Q: What is the starting design, and how does it sit on its target?

A: It is a nanobody against a tyrosine-type recombinase/integrase from Bacteroidales, possibly a single domain of that protein.

Target: MDPIKNLTVSAKKRQPLTKSMLRRLNDYLSEHDKWMLLACRMEYYTFIRPGELRHIRINDISVKDMQIFVSGEISKNKRDANVAINREILTLMLDLGLFDYPGGMYIFGPGLRPSATIGDKNLFSREWCKLRSTLGWSPCYQFYSLKDSGIRDLANSAGIVVARDQARHTDISTTNRYLKGRDQPVHEEVIAFRGVL

Starting nanobody: QVQLQESGGGLVQPGGSLRLSCAASGRLFSDVFLSWFRQAPGKEREFVAVASWSAGRIFYADSVQGRFTVSRDDAKNTVYLQMNSLKPEDTAVYYCAILPDNGGDNFNFYWGQGTQVTVSA

Here is the predicted structure of the unmutated complex.
């Protein structure tokens, strides 16, 4: 019996969310927790890993350039990068009054609220677990599943190269080194992208 | 110091139109974002529109998309919110606010005083 049990439990891999799940998520969080909605939209649209996301400060956001600076010190690939944001992220940040907070604060501190104190490494997974239970979803849907879903949806909408660049995948890393700092290209297709979330 | 003055509010019938003005004094229009917000009695303040001069971007809340239009007159340092096809749900105090360039540690909107818009059924 353990082989069958192990197959069903240990063989389950992380799954991207369906369109209907993304709509449920958006509708539920819009009504009940807009800060968690912002966290979900950041993961879904920017593909920033949760470990990086908890380090992002408010002043890392450029509204002018529609991008977020991710320091090479916090990045898995050790490179500075600018990652595009879109209308859905910006308008929610404005609704939440994010820019009324000091720019040195982390966007997602303890309790998923702006804070001078960094959130712990389990911040997003812990809040996702509560949310997943409330929505009645299988454990194969994790917070990181939002990134999988976003890459899929952006690739389908704007093409695989745009999705690869937004995800900071390695095939273009040499070119990005010459562009790091000031004028790293941000794709207008990402700025204009509106997914289901 | 930037000072913002909204005007143009009033009472209007459903389906009607109003144009709100936000006049700024001072010299802080380069690389700033001008946003319109509104707050109905008993509700939280909500985003209506944002315009970026340098980026050429204008975004609207879903609830007003297609009905409201932001425009500007640079000579007067004035931004307008044209509100068409008004609904009772648009009844609120409307605020303009500007966010300076976000390269500093202290992000603060500069807020106007607000102007009342009432859409009477």
């Amino acid at each position: 019996m353990d082989p069958i049990k192990n197959l069903t439990v240990s063989a389950k891999k992380r799954q991207p969310l369906t369109k209907s799940m993304l709509r449920r998520l958006n509708d539920y969080l819009s009504e009940h927790d807009k800060w968690m909605l912002l966290a979900c939209r950041m993961e879904y649209y920017t593909f920033i890993r949760p470990g990086e996301l908890r380090h992002i400060r408010i002043n890392d956001i450029s509204v002018k350039d529609m991008q977020i600076f991710v320091s090479g010190e916090i990045s898995k690939n050790k490179r500075d990068a600018n990652v595009a944001i879109n209308r859905e992220i910006l308008t929610l940040m404005l609704d939440l009054g994010l820019f009324d907070y000091p720019g040195g604060m982390y966007i997602f501190g303890p309790g998923l609220r702006p804070s001078a104190t960094i959130g712990d490494k389990n911040l997003f997974s812990r809040e996702w677990c509560k949310l997943r239970s409330t929505l009645g979803w299988s454990p194969c849907y994790q917070f990181y599943s939002l990134k999988d879903s976003g890459i899929r949806d952006l690739a389908n909408s704007a093409g695989i190269v745009v999705a690869r660049d937004q995800a900071r995948h390695t095939d273009i890393s040499t070119t990005n080194r010459y562009l790091k700092g000031r004028d790293q290209p941000v794709h207008e297709e990402v700025i204009a992208f509106r997914g289901v979330l | 110091q930037v000072q913002l003055q909204e005007s143009g509010g009033g009472l209007v019938q459903p389906g009607g139109s109003l144009r709100l003005s936000c006049a700024a004094s001072g010299r802080l229009f380069s690389d700033v974002f001008l946003s319109w917000f509104r707050q109905a009695p008993g509700k939280e303040r909500e985003f209506v529109a944002v315009a970026s001069w340098s980026a050429g971007r204008i975004f609207y809340a879903d609830s007003v998309q297609g009905r409201f239009t932001v425009s500007r007159d640079d000579a007067k340092n004035t931004v307008y919110l044209q509100m068409n096809s008004l609904k009772p749900e648009d009844t609120a105090v409307y605020y303009c606010a500007i966010l300076p360039d976000n390269g500093g540690d202290n992000f603060n909107f500069y807020w106007g005083q607000g102007t009342q818009v009432t859409v009477s059924a």

Numbering is sequential along each chain. The nanobody's Phe37, Phe47, Val50 and Phe109 gather around the target's helical Leu94, while Phe33 and Phe59 cover target Val63 and Met66. Salt bridges join nanobody Asp31, Arg45 and Arg57 to target Lys64, Asp100 and Glu188, respectively. All structures and outcomes here are computed, and none is confirmed by experiment.

Q: Each round mutates the parent, the best nanobody so far. Would F33Y with R57K likely compromise its hold?

A: Yes, the predicted hold loosens. Tyr33 in CDR1 keeps target Lys64 but loses Val63. Lys57 in CDR2 stays against target Met66 but, shorter than arginine, forms no bridge to Glu188. Either mutation could be responsible.

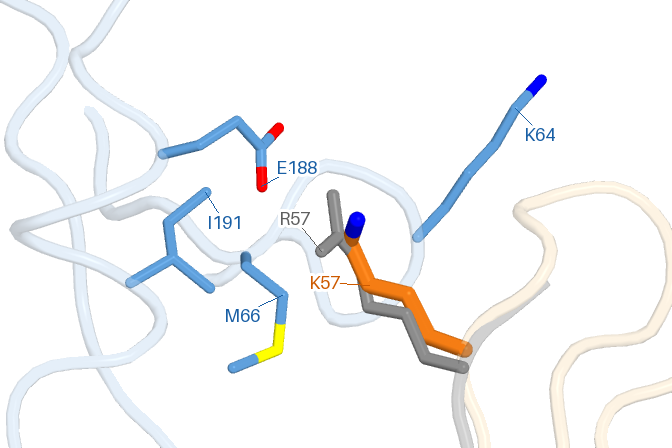
R57K near target Lys64, Met66, Glu188 and Ile191, with the old side chain gray, the new one orange and target residues blue. Here and below, any dashes link polar atoms that lie close in one sampled model; the text counts only contacts that most of the models share.

Q: If the parent acquires R57G and N102L, which way does binding move?

A: Sharply downward, in the prediction. Glycine removes the side chain that meets target Met66 and Glu188, and leucine replaces a CDR3 asparagine that grazes target Ser62. No reliable placement emerges, so new contacts cannot be read.

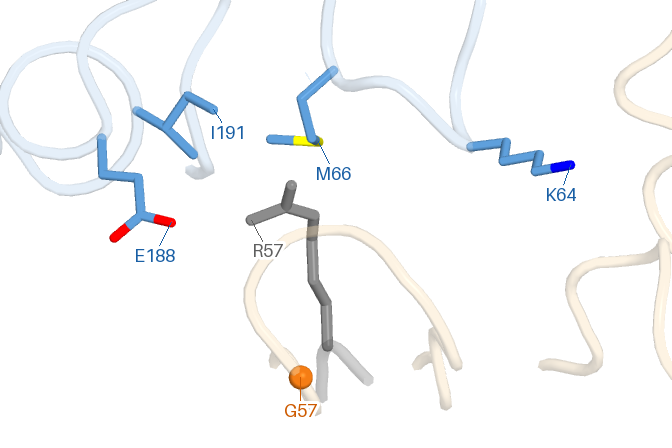
R57G with target Lys64, Met66, Glu188 and Ile191.

Q: Does R57E with F109Y weaken binding?

A: Yes, severely, by prediction, and the placement is again uncertain. Glutamate might repel target Glu188, while tyrosine adds a hydroxyl to a CDR3 ring lying against the target's nonpolar Leu94 and Phe99.

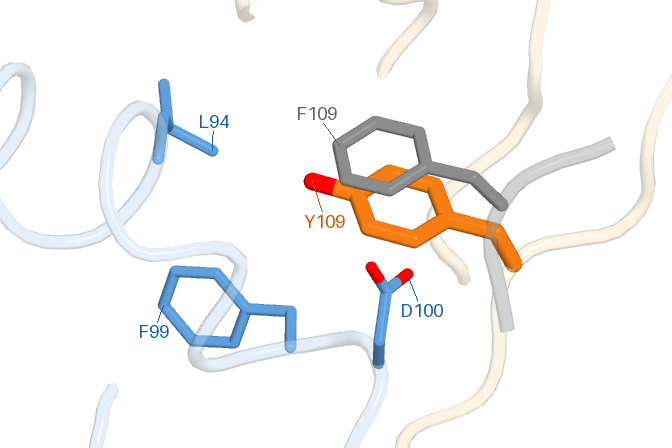
F109Y with target Leu94, Phe99 and Asp100.

Q: Assuming D105G with F107Y were built, would it beat the parent?

A: Most likely, yes, and it becomes the parent. In CDR3, Tyr107 keeps target Phe99, trades Ile58 and Gly103 for Val63, and hydrogen-bonds to Ile61's backbone. Gly105 gives up a backbone bond to target Gly103, but nanobody Asn106 now bonds there, and Asn102 bonds to target Asn59. Glycine's flexibility may help the loop resettle.

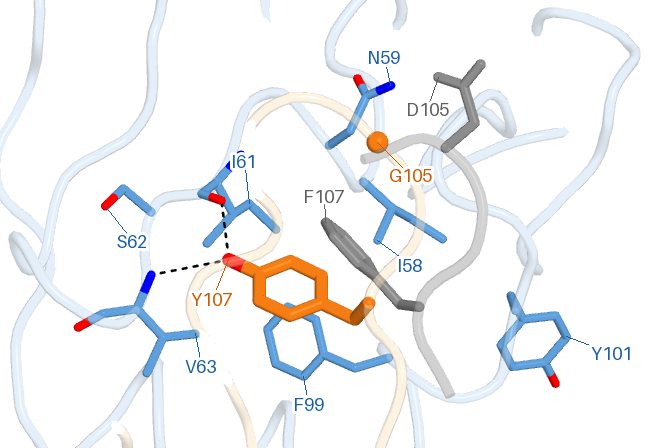
F107Y and D105G with target Ile58, Asn59, Ile61, Val63 and Phe99.

Q: Where does D31Y with G105L stand relative to the parent?

A: Behind it in predicted binding. Leu105 gains a backbone hydrogen bond to target Asn59, but Tyr31 in CDR1 loses the aspartate's contact with target Lys64. Nanobody Phe33 also leaves Lys64, and Leu99 leaves target Val63 and Phe99, losses that may outweigh the gain.

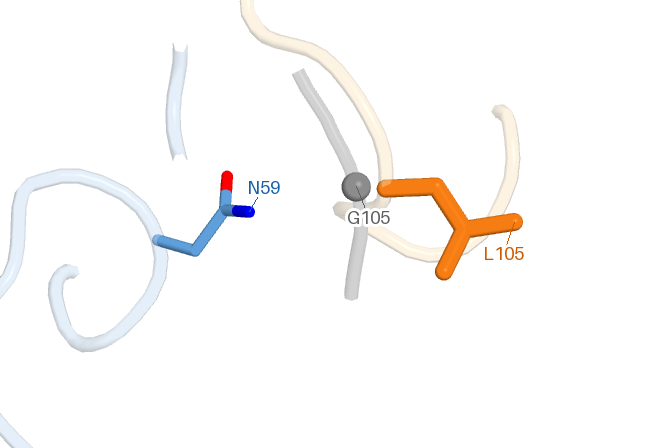
G105L with target Asn59.

Q: Would R57G with N106L likely compromise the hold?

A: Yes, the modelled hold is far weaker. Gly57 loses target Met66, Ile191 and Glu188. Leu106 in CDR3, with no side-chain amide, loses the hydrogen bond to target Gly103 along with the Pro102 contact.

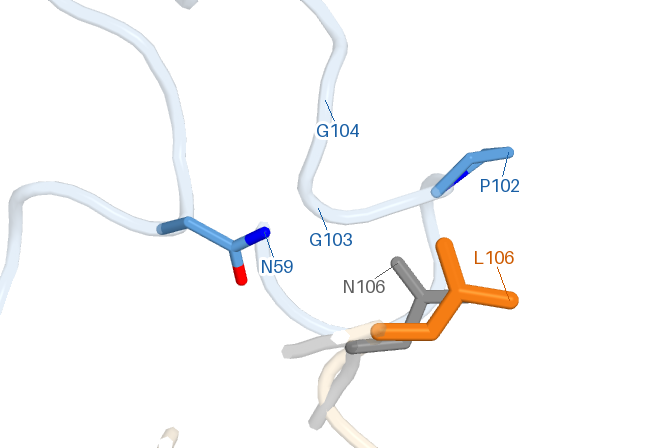
N106L with target Asn59, Pro102, Gly103 and Gly104.

Q: If the parent acquires S52L and S54E, which way does binding move?

A: Upward, most likely, and both are kept. Neither CDR2 serine holds the target steadily. Leu52 reaches target Val63 and Met66, plausibly filling a hydrophobic gap, while Glu54 only brushes target Lys64. The gain comes despite nanobody Asn102 losing its bond to target Asn59.

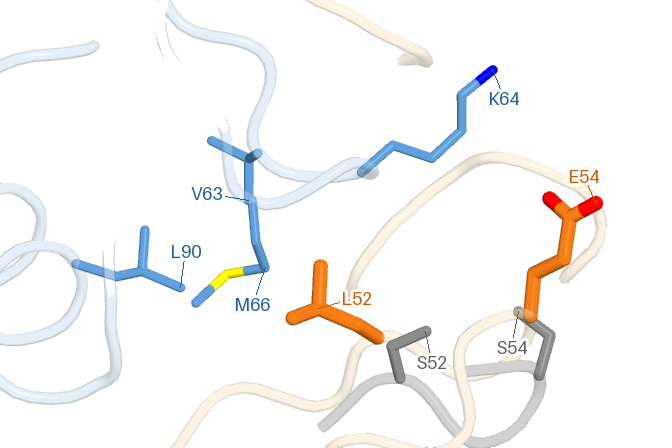
S52L and S54E with target Val63, Lys64, Met66 and Leu90.

Q: Does L52F with Y107D weaken binding?

A: Yes, it is predicted to. Phe52 keeps target Val63 but exchanges Met66 for Leu90. Asp107, short and charged, keeps neither the tyrosine's contact with target Phe99 nor its bond to Ile61.

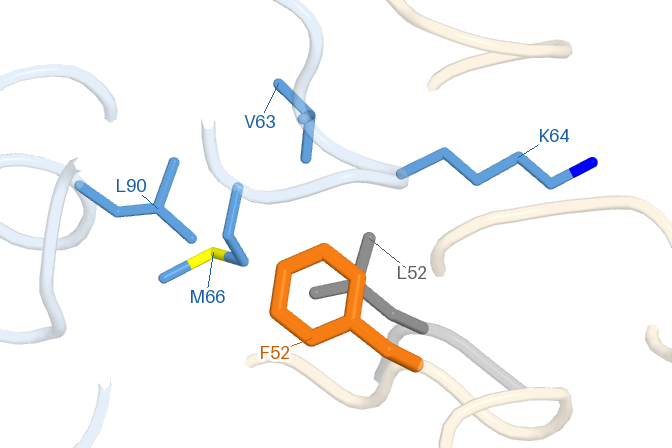
L52F with target Val63, Lys64, Met66 and Leu90.

Q: Assuming L52F with F109V were built, would it beat the parent?

A: Probably not; it would fall short. Phe52 makes the same exchange, and Val109 meets target Phe99 instead of Leu94. Two setbacks sharing L52F suggest that leucine fits better, though that mutation never appears alone.

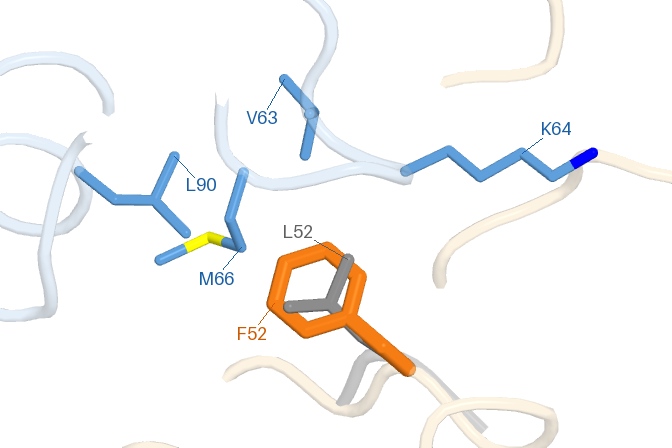
L52F beside target Val63, Lys64, Met66 and Leu90.

Q: Where does D31H with G103S stand?

A: About level with the parent, as modelled. His31 loses only a faint touch on target Lys64, and CDR3 position 103 has no lasting target contact as glycine or serine.

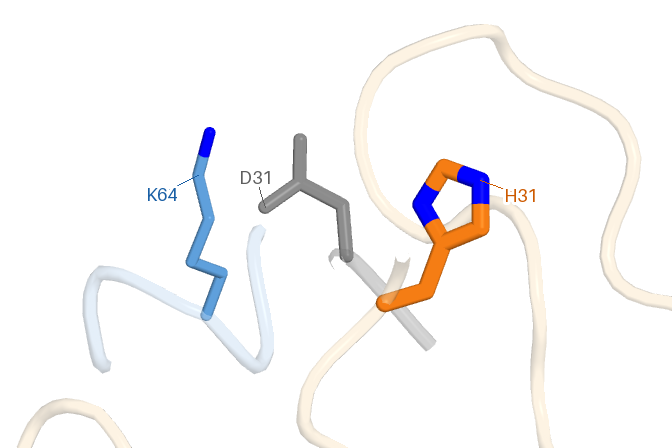
D31H with target Lys64.

Q: Would A55T with N106H likely compromise the hold?

A: Unlikely; the predicted hold stays about the same. Thr55 in CDR2 skims target Lys64 as alanine does, and His106 drops a marginal contact with target Gly103. Nanobody Glu54 gains a salt bridge to Lys64, without evident net benefit.

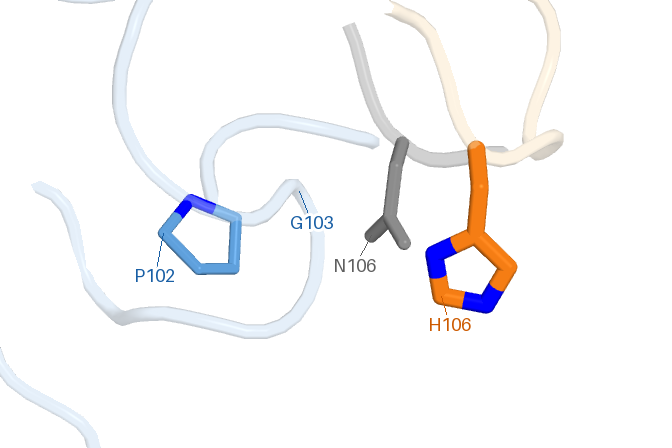
N106H with target Pro102 and Gly103.

Q: If the parent acquires G103P and Y107F, which way does binding move?

A: Probably nowhere; the prediction stays flat. Pro103 lightly meets target Asn59, Ile61 and Ser62. Phe107 loses the bond to target Ile61 but keeps Phe99 and adds Ile58, so the hydroxyl seems dispensable here.

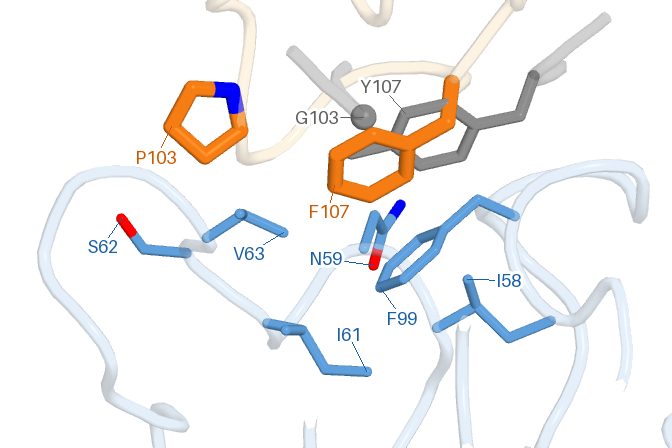
Y107F and G103P with target Ile58, Asn59, Ile61, Ser62 and Phe99.

Q: Does R57Y with F109R weaken binding?

A: No, modelled binding looks unaffected. The parent's Arg57 now only grazes target Met66, and Tyr57 lies more firmly against it. Arg109 gives up target Leu94 and bridges to Asp100, while nanobody Arg45 loses that same bridge and Tyr107 its bond to target Ile61. The exchanges may cancel.

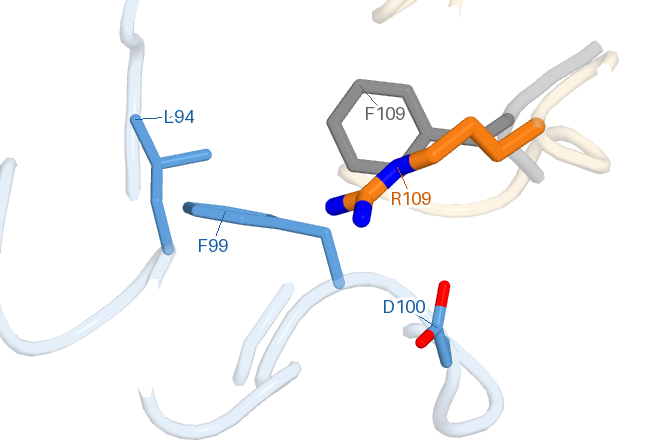
F109R with target Leu94, Phe99 and Asp100.

Q: Assuming R57L with F109S were built, would it beat the parent?

A: Most likely, by a wide margin, and it becomes the parent. The new side chains explain little: Leu57 brushes target Met66 and Ile191, and Ser109 leaves target Leu94 and just reaches Phe99. Elsewhere in CDR3, Tyr107 releases target Ile61 and Phe99, while Asp101 and Asn102 hydrogen-bond to the backbone of target Val63 and Asn59. That rearrangement may underlie the gain, but neither mutation can be credited alone.

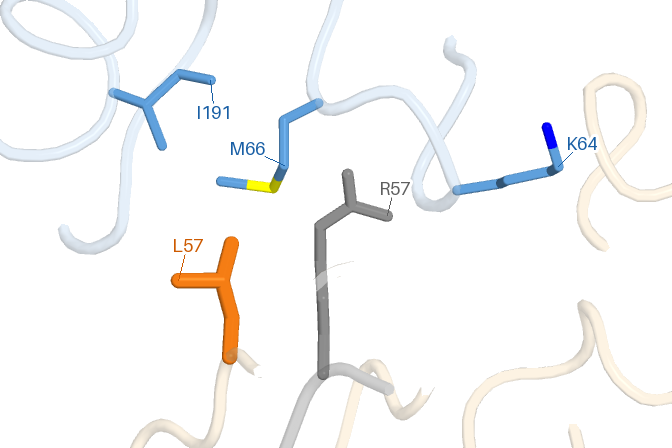
R57L with target Lys64, Met66 and Ile191.

Q: Where does D31T with N102E stand?

A: Far behind the parent in predicted binding. Thr31 loses a faint contact with target Lys64. Glu102, whose charged side chain cannot donate a hydrogen bond, loses target Asn59. Nanobody Asp101 also lets go of target Val63 and Lys64, and Tyr107's return to its earlier contacts apparently cannot compensate.

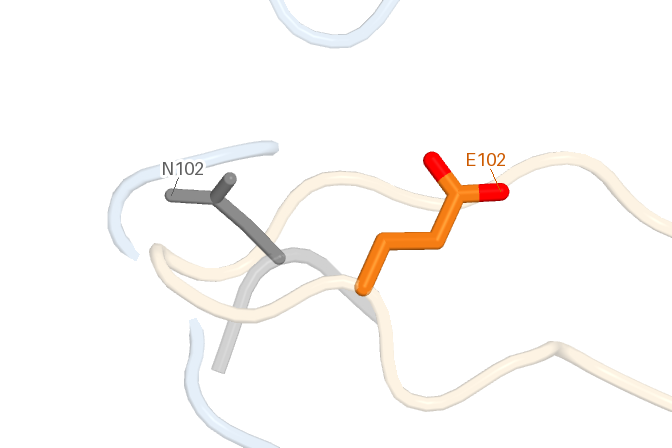
N102E, with the old binder laid onto the new pose and no target residue close enough to draw.

Q: Would F33M with V50Q likely compromise the hold?

A: Yes, the predicted hold is much weaker. Met33 keeps target Val63 and adds Lys64, and Gln50 in CDR2 still meets target Leu94, but brings a polar amide to that greasy spot. Nanobody Asp101 again loses target Val63, which may contribute.

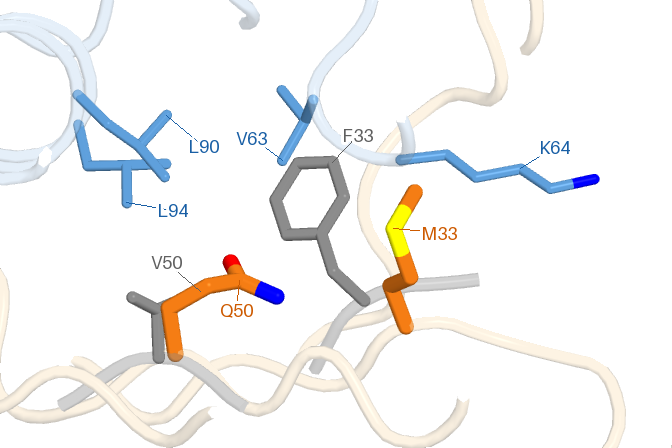
F33M and V50Q with target Val63, Lys64, Leu90 and Leu94.

Q: Which design is best overall?

A: The one carrying S52L, S54E, R57L, D105G, F107Y and F109S. It is predicted to bind far better than the start, with a confidently modelled interface.

Final nanobody: QVQLQESGGGLVQPGGSLRLSCAASGRLFSDVFLSWFRQAPGKEREFVAVALWEAGLIFYADSVQGRFTVSRDDAKNTVYLQMNSLKPEDTAVYYCAILPDNGGGNYNSYWGQGTQVTVSA

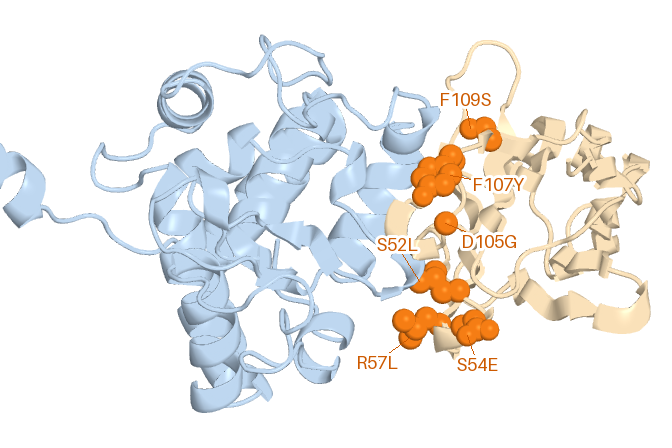
The whole final complex, with the target pale blue, the binder pale orange and side chains that differ from the start as orange spheres.

Q: What does this target want from a binder?

A: The predictions favor hydrophobic cover: nanobody Phe37, Phe47 and Val50 on target Leu94; Phe33 and Leu52 on target Val63; Leu52 and Phe59 on target Met66; and Leu99 on target Phe99. Around it, nanobody Arg45 pairs with target Asp100, and Asp62 with target Arg87 and Arg194, though neither is mutated to test its worth. In CDR3, they favor short polar Asp101 and Asn102, bonding to the target backbone at Val63, Lys64 and Asn59.

Leucine at nanobody position 57 together with serine at 109 does well. The predictions disfavor variants with glycine or glutamate at 57, phenylalanine at 52, glutamine at 50, or replacements for Phe33 or Asn102. Since every mutation comes with a partner, these single-position preferences remain inferences.